Client: Which surface does this minibinder cover on its target, a tail assembly chaperone from Janthinobacterium?

Target: MMHTRYSPTTGNFYPFDLAYPNGLPADVIEVSQEDFAAVLQRPPGHSFAFLDGELAISAPEPEPYAQVAQAYLDSVRTKRDQILNRLSGIGFAAVEEADQRTVQAVLVTRQALLDITEVPAVLAATHADALKQAVNAAYQHIVAQAPAALLGVFPPGEL

Starting binder: MSAEEKYLEKIERLVEAFKEYKSPKEAERLYREIYEELTEEGLEEYEDSFLEFYESLRNAVFGAQ

This is the structural model for those sequences.
Amino acid sequence: MMHTRYSPTTGNFYPFDLAYPNGLPADVIEVSQEDFAAVLQRPPGHSFAFLDGELAISAPEPEPYAQVAQAYLDSVRTKRDQILNRLSGIGFAAVEEADQRTVQAVLVTRQALLDITEVPAVLAATHADALKQAVNAAYQHIVAQAPAALLGVFPPGEL
Amino acid sequence: MSAEEKYLEKIERLVEAFKEYKSPKEAERLYREIYEELTEEGLEEYEDSFLEFYESLRNAVFGAQ
């Protein structure tokens, strides 16, 4: 493994034995074989910097919960709406057949799905794992309460 | 050979080739070839690092593009 040079100003590495027609930045520092390998092999999402010539590798900053929650709940709404579309087909058929038991089940199931992002555990969540657990628990409860005639609208597993 | 050693050998191959390449087009061809090797050899975890280093090397040798 080679040692190299690094310029904090440009953010580029400048290996030895290459031609640099535009010259080397004035602030290049030498980087050992060990440090160069550590940069190249750092965990995904981690950043690096050289502070007074010493390598520092940092974990990424966590995203704010509100941003993470909004992105996740938007994905939940998209999947929910796909289920609602399938559910509507069963509801229309049940109305035409005067199957009031199925009509009632469709209405109850539809409302529970519409409310899934507003259940108390979802609203109370303060971090991503708790949020996902709350949505999944609500989804599994909806599936468990649905009669057999409706089970085909639900994809397997979690939302 | 370990995944880490395989990846570092590909880095060395890229740098060595830059001694001979005189155009960004030639450099990009080798970058893509090695990128495909990363995928084929189960080294996907290094793909972002490899792109980052390739861009650094390209900028250092050819200037900002």
């Amino acid at each position: 493994m080679m040692h190299t040079r690094y310029s904090p100003t440009t953010g580029n590495f400048y290996p030895f034995d290459l031609a640099y027609p535009n010259g080397l930045p004035a602030d290049v520092i030498e980087v050992s074989q060990e440090d160069f390998a550590a940069v190249l092999q750092r965990p995904p999402g981690h950043s690096f910097a050289f502070l007074d010539g010493e390598l520092a590798i940092s974990a990424p900053e966590p995203e704010p919960y509100a941003q993470v929650a909004q992105a996740y709940l938007d994905s939940v709404r998209t999947k929910r709406d796909q289920i609602l579309n399938r559910l509507s087909g069963i509801g229309f058929a049940a109305v035409e057949e005067a199957d009031q038991r199925t009509v009632q089940a469709v209405l109850v199931t539809r409302q529970a799905l519409l409310d899934i992002t507003e259940v108390p555990a979802v609203l109370a969540a303060t971090h991503a794992d708790a949020l996902k657990q709350a949505v999944n628990a609500a989804y599994q409860h909806i599936v468990a309460q649905a009669p057999a005639a409706l089970l085909g609208v639900f994809p397997p597993g979690e939302l | 050979m370990s995944a880490e050693e395989k990846y570092l050998e590909k880095i060395e191959r890229l740098v060595e080739a830059f001694k001979e390449y005189k155009s960004p087009k030639e450099a990009e061809r080798l970058y893509r070839e090695i990128y495909e090797e990363l995928t084929e050899e189960g080294l996907e975890e290094y793909e972002d690092s490899f792109l980052e280093f390739y861009e650094s090397l390209r900028n250092a040798v050819f200037g900002a593009q």

Consultant: Its first and third helices cover the target's Met1 and Met2, the strand and loop from Phe13 to Tyr20, and the stretch from Phe36 to Arg42. Every structure here is computed, and every gain, loss or tie is an estimate without measurement behind it.

Client: What about E12W with S56H? Binder Glu12 touches target Met1 and Met2, hydrogen-bonding to the Met1 backbone; binder Ser56 bonds to the target's Phe13 backbone.

Consultant: Predicted binding is sharply reduced. Tryptophan keeps only Met2, and histidine shifts to target Gly11 and Asn12. Losing both original hydrogen bonds may explain it.

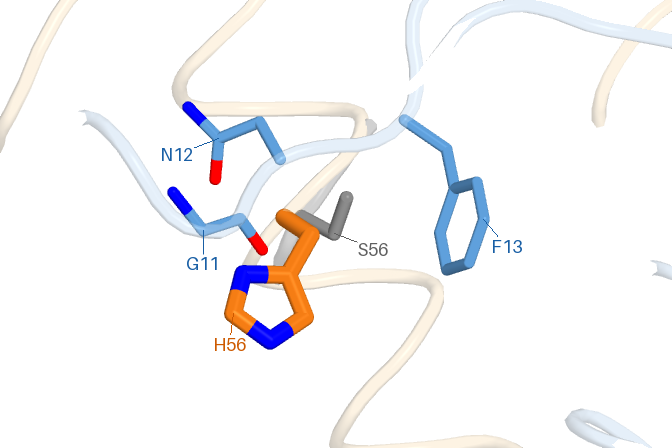
S56H beside target Gly11, Asn12 and Phe13, with the old side chain gray, the new orange and target residues blue. Dashes in these pictures mark polar contacts in a single prediction; the text follows the consensus of the predictions, so the two can differ.

Client: And L8A with A60D? Binder Leu8 lies against target Met1, Ala37, Leu40 and Gln41, and binder Ala60 against target Tyr14 and Tyr20.

Consultant: This mutant ranks lower. Aspartate adds hydrogen bonds to target Asn12 and Tyr14, but alanine reaches only Met1. The new bonds probably cannot repay the lost packing.

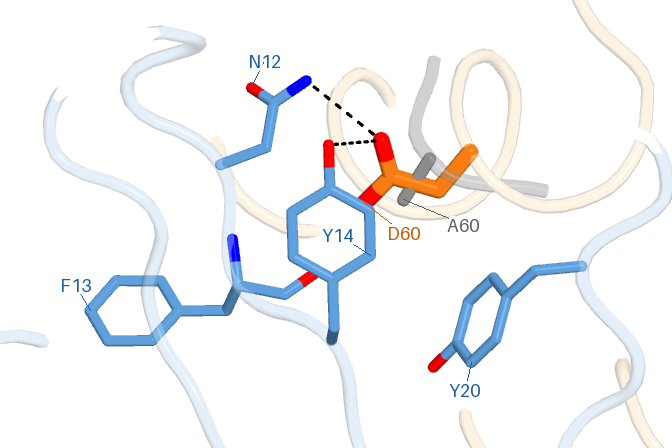
A60D with target Asn12, Phe13, Tyr14 and Tyr20.

Client: Suppose E12G joins F53S, where the binder's ring meets target Phe13, Phe36 and Leu40, and its glutamate meets Met1 and Met2?

Consultant: The modelled interaction gets much weaker. Glycine has no stable contact, and serine only grazes Leu40. Uncovering that hydrophobic cluster is a likely cost, and glycine may also loosen the helix.

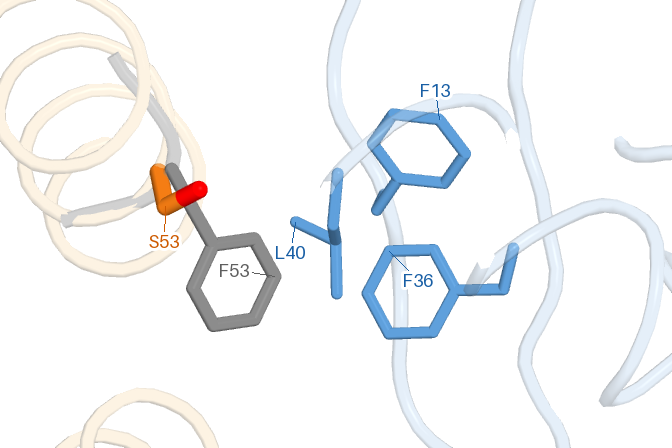
F53S with target Phe13, Phe36 and Leu40.

Client: What of V15A with S49D? Binder Val15 touches target Met2 and Pro15; binder Ser49 hydrogen-bonds to the target's Leu40 backbone.

Consultant: It scores far below the start. The pose is too uncertain to assign contacts. Alanine may leave a gap, and aspartate cannot donate a hydrogen bond to a backbone carbonyl.

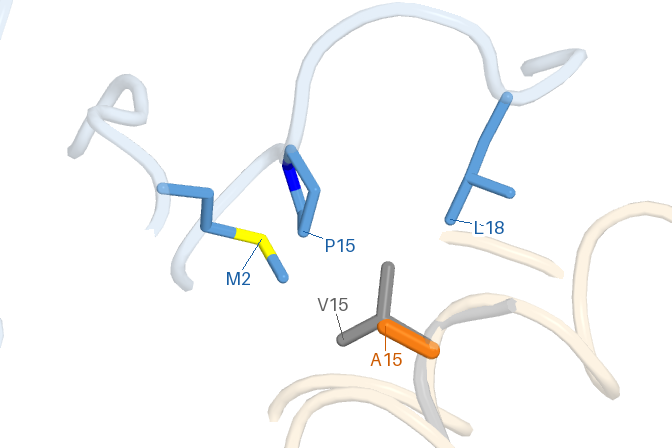
V15A laid onto the earlier design's pose, with target Met2, Pro15 and Leu18.

Client: How about enlarging that valine over target Met2 and Pro15, with V15I plus E4K? Binder Glu4 touches target Gln41 and shares a backbone hydrogen bond with it.

Consultant: Predicted binding is improved, and this becomes the running best. Lysine keeps both Gln41 interactions, while isoleucine trades Met2 for target Phe36 and retains Pro15. Better hydrophobic filling is plausible, though either replacement could be responsible.

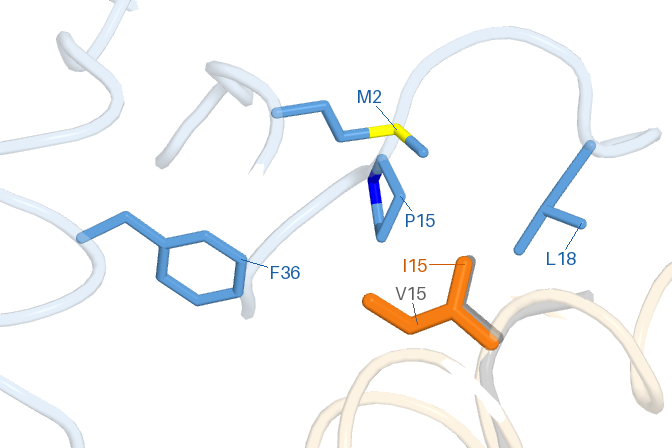
V15I with target Met2, Pro15, Leu18 and Phe36.

Client: What happens with E52L and S56M? Binder Glu52 forms a salt bridge with target Arg42, and binder Ser56 bonds to the target's Phe13 backbone.

Consultant: The pair is predicted to be strongly deleterious. No reliable pose emerges, but neither hydrophobic side chain could supply the polar interaction it replaces.

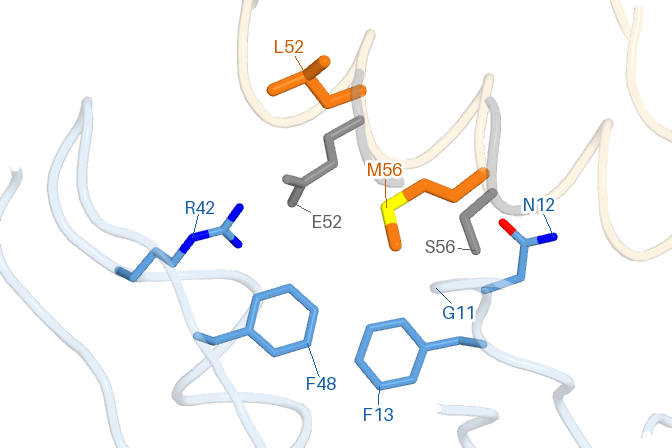
S56M and E52L with target Gly11, Asn12, Phe13, Arg42 and Phe48.

Client: And E12D with S56G, shortening the binder residues bonded to the backbone of target Met1 and Phe13?

Consultant: Predicted binding is essentially unchanged. Aspartate preserves the Met1 interactions, while glycine merely brushes target Asn12. Serine's bond seems dispensable, so bulk may have been the trouble with histidine and methionine.

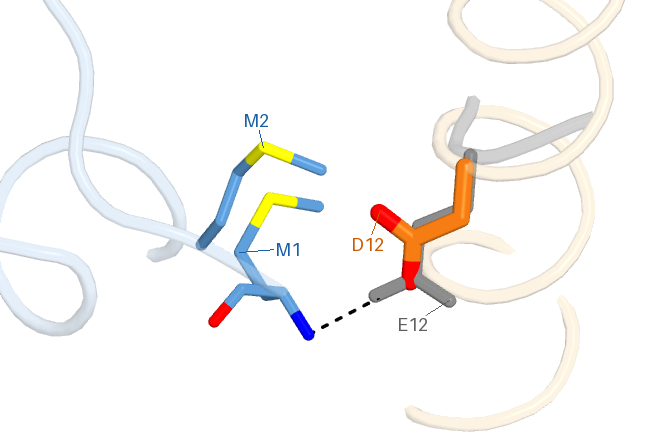
E12D with target Met1 and Met2.

Client: What about S49N with L57F? Binder Ser49 bonds to the target's Leu40 backbone, and binder Leu57 rests on target Pro15.

Consultant: It ranks below the running best. Asparagine bonds to the backbone of target Leu40 and Arg42, and phenylalanine adds target Phe36. However, the binder's first helix loses hydrogen bonds to target Met1 and Gln41, perhaps because the ring shifts the fit.

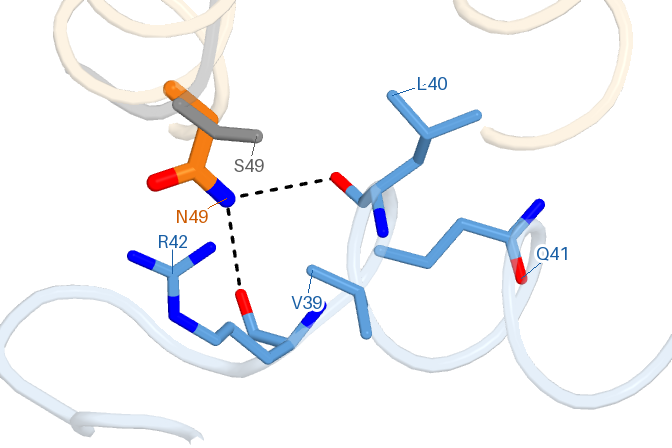
S49N with target Val39, Leu40, Gln41 and Arg42.

Client: How does I11Y fare with E12G? Both binder residues touch target Met1; the isoleucine also meets Leu40, and the glutamate bonds to Met1's backbone.

Consultant: Predicted binding is greatly reduced. Tyrosine moves to target Met2 and Phe36, glycine hardly reaches Met2, and binder Leu8 loses target Ala37 and Gln41. The ring may crowd its neighbours, though glycine could share the blame.

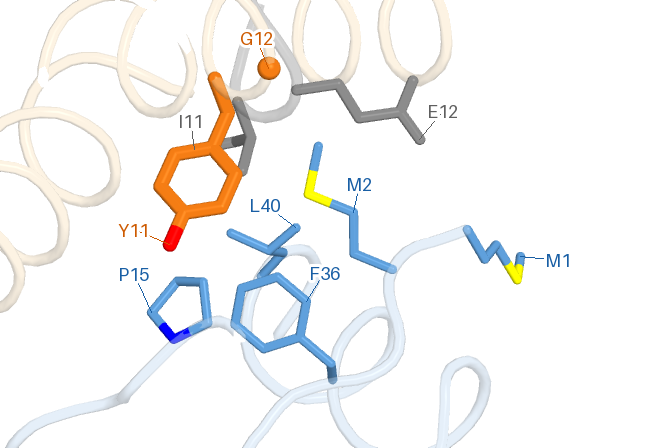
I11Y and E12G with target Met1, Met2, Pro15, Phe36 and Leu40.

Client: And K4L with E12K? The binder's lysine contacts target Gln41 and its glutamate target Met1, each with a backbone hydrogen bond.

Consultant: These are predicted to be neutral together. Leucine still touches Gln41 and the new lysine lies against target Met2, but both bonds disappear. Neither the bonds nor these particular charges appear essential.

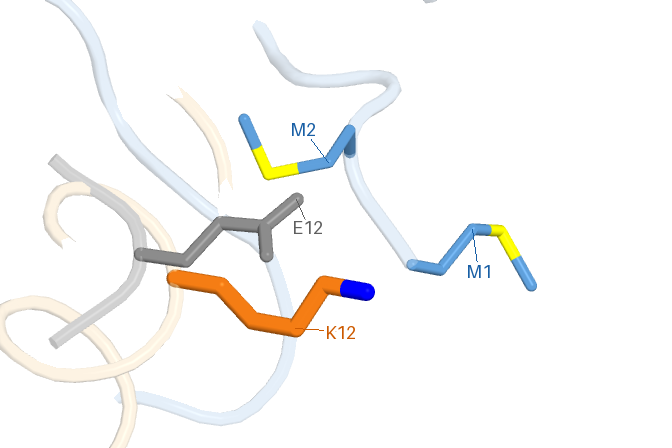
E12K with target Met1 and Met2.

Client: What about L8V with K19V? Binder Leu8 spans target Met1, Ala37, Leu40 and Gln41; binder Lys19 touches target Leu18.

Consultant: This mutant scores well below the running best. Binder Val8 misses Ala37 and Leu40, while binder Val19 touches target Asp17 and Leu18. Shorter reach at position 8 may matter, and valine also suits helices poorly.

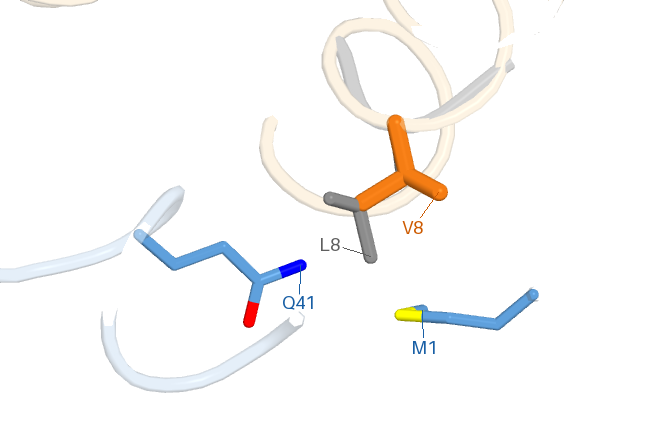
L8V with target Met1 and Gln41, the old binder laid onto the new pose.

Client: And Y7W with V61M, where the binder's tyrosine touches target Leu40 and its valine target Tyr20?

Consultant: The modelled interaction gets weaker. Both keep their partners, and tryptophan adds a bond to Leu40's backbone. Yet binder Ser49 loses its own bond there and binder Tyr46 leaves target Gln41, suggesting the larger ring displaces them.

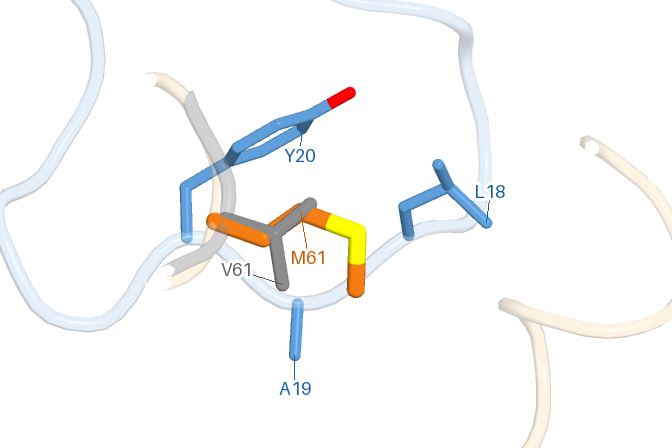
V61M with target Leu18, Ala19 and Tyr20.

Client: What of I11H with K19M? Binder Ile11 contacts target Met1 and Leu40, and binder Lys19 target Leu18.

Consultant: It ranks much lower. Histidine retains only Leu40, methionine adds target Asp17, and binder Ile15 loses target Phe36. A polar ring may sit badly in this hydrophobic patch, although its effect isn't isolated.

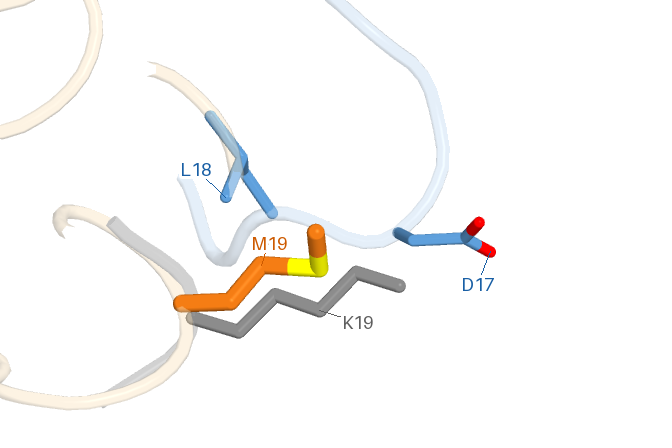
K19M with target Asp17 and Leu18.

Client: How about L8M with S49N? Binder Leu8 touches target Met1, Ala37, Leu40 and Gln41, while binder Ser49 bonds to Leu40's backbone.

Consultant: The pair is predicted to be beneficial and becomes the running best. Methionine keeps leucine's partners. Asparagine packs against target Leu40 and Arg42 and bonds to the backbone of both, and binder Tyr7 gains a bond to Leu40's backbone. This richer network may help, but S49N ranked lower alongside L57F, so context matters.

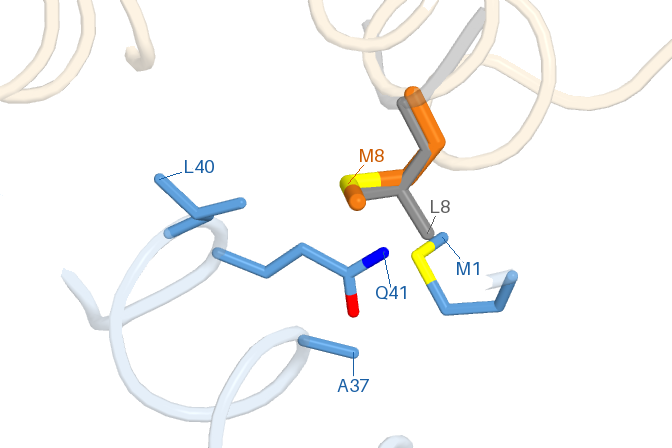
L8M with target Met1, Ala37, Leu40 and Gln41.

Client: And K19R with N49P? The binder's lysine touches target Leu18, and its asparagine bonds to the backbone of target Leu40 and Arg42.

Consultant: Predicted binding is severely reduced. Arginine keeps Leu18, but proline makes no lasting contact, and binder Tyr7 and Tyr46 lose target Gln41. Proline is the likelier cause, since it donates no hydrogen bond and can distort a helix.

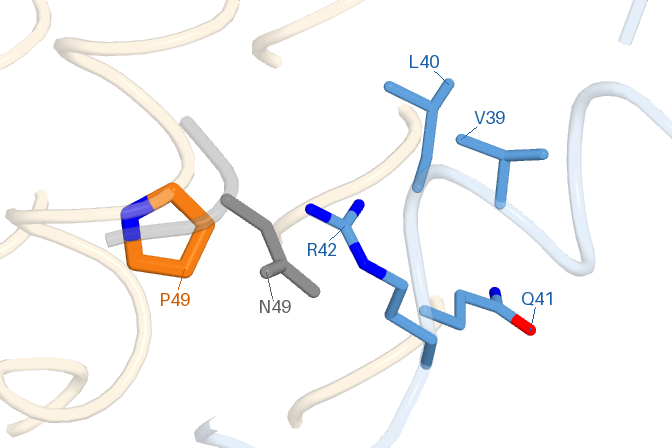
N49P with target Val39, Leu40, Gln41 and Arg42.

Client: What if N49Y replaces that asparagine at target Leu40 and Arg42, while E12D shortens the binder glutamate now touching target Met2?

Consultant: The mutant scores below the running best. Aspartate only skims target Met1 and Met2. Tyrosine leaves Leu40 to lie along target Arg42, Pro43 and Pro44, bonding to the backbone of Pro43, Gly45 and His46. Since E12D was tolerated earlier, leaving Leu40 may be the cost.

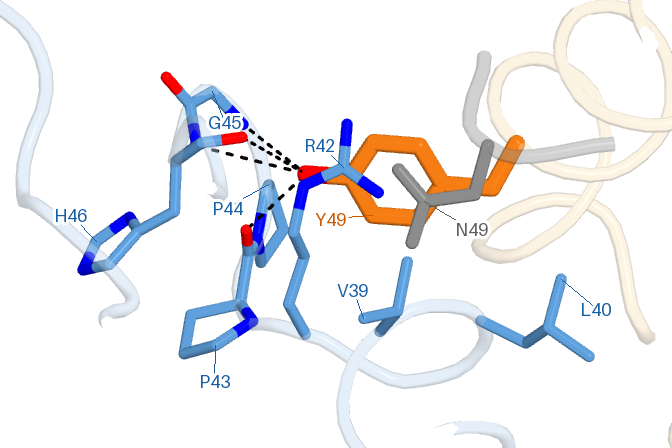
N49Y with target Val39, Leu40, Arg42, Pro43, Pro44, Gly45 and His46.

Client: And E45T with L57F? Binder Glu45 just grazes target Pro44, and binder Leu57 rests on target Pro15.

Consultant: The modelled interaction weakens. Threonine remains marginal, while phenylalanine keeps Pro15 and adds target Leu18. These contacts don't explain the drop, though both mutants carrying L57F rank lower.

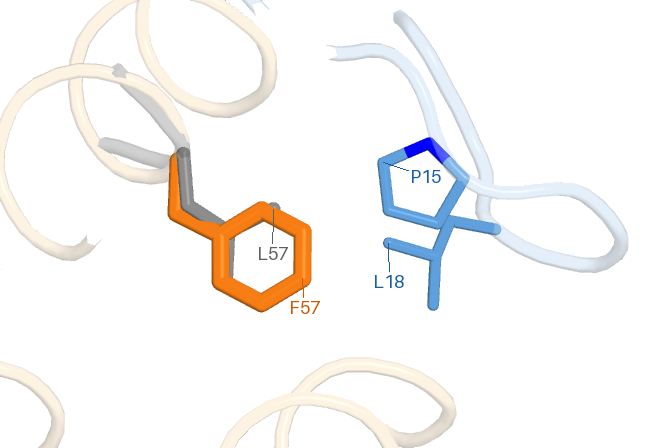
L57F with target Pro15 and Leu18.

Client: What about K19R with E52D? Binder Lys19 touches target Leu18, and binder Glu52 pairs with target Arg42.

Consultant: Predicted binding stays about level. Arginine keeps Leu18 and bonds to the target's Asp17 backbone, while aspartate preserves the salt bridge. Retaining both charges probably makes these replacements tolerable.

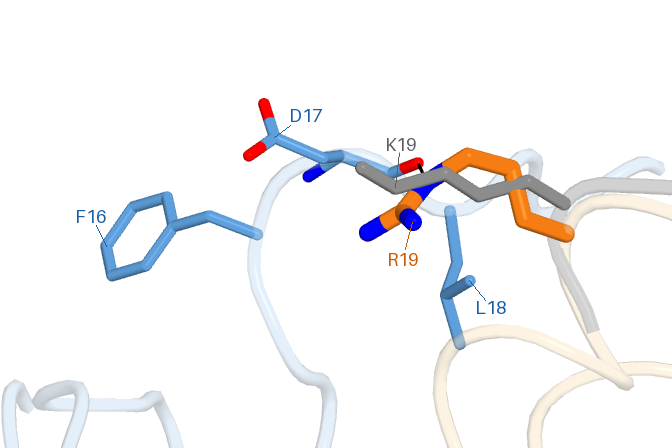
K19R with target Phe16, Asp17 and Leu18.

Client: Which design comes out best overall?

Consultant: The one carrying E4K, V15I, L8M and S49N. It ranks far above the start, and its interface is confidently predicted.

Final binder: MSAKEKYMEKIERLIEAFKEYKSPKEAERLYREIYEELTEEGLEEYEDNFLEFYESLRNAVFGAQ

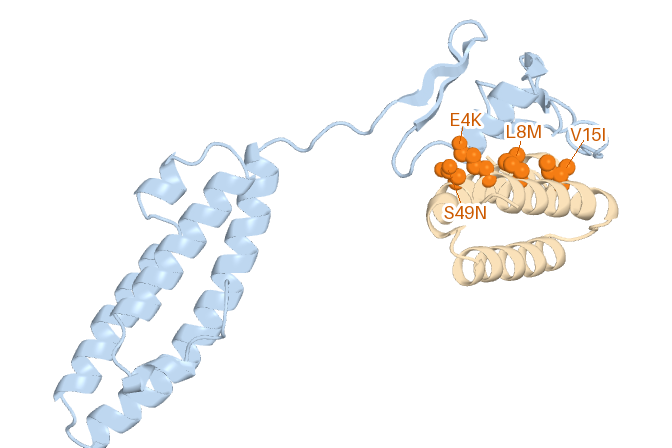
The final complex, with the target pale blue, the binder pale orange and side chains that differ from the start as orange spheres.

Client: So what does this target want from a binder?

Consultant: The predictions favor hydrophobic coverage of target Met1, Phe13, Pro15, Phe36 and Leu40. On the binder, that means a long nonpolar side chain such as methionine at 8, isoleucine at 11 and 15, phenylalanine at 53 and leucine at 57. Around this core, they favor asparagine at binder position 49 for the target's Leu40 and Arg42 backbone, an acidic residue at 52 for Arg42's charge, and something small at 56. Binder positions 4, 12 and 19 accept some variation.

They disfavor shrinking binder positions 8, 15 or 53, new or larger rings at 7, 11 or 57, glycine or tryptophan at 12, bulk at 56, and proline, aspartate or tyrosine at 49. Because replacements come in pairs, each preference is an inference, and extra contacts alone do not guarantee stronger predicted binding.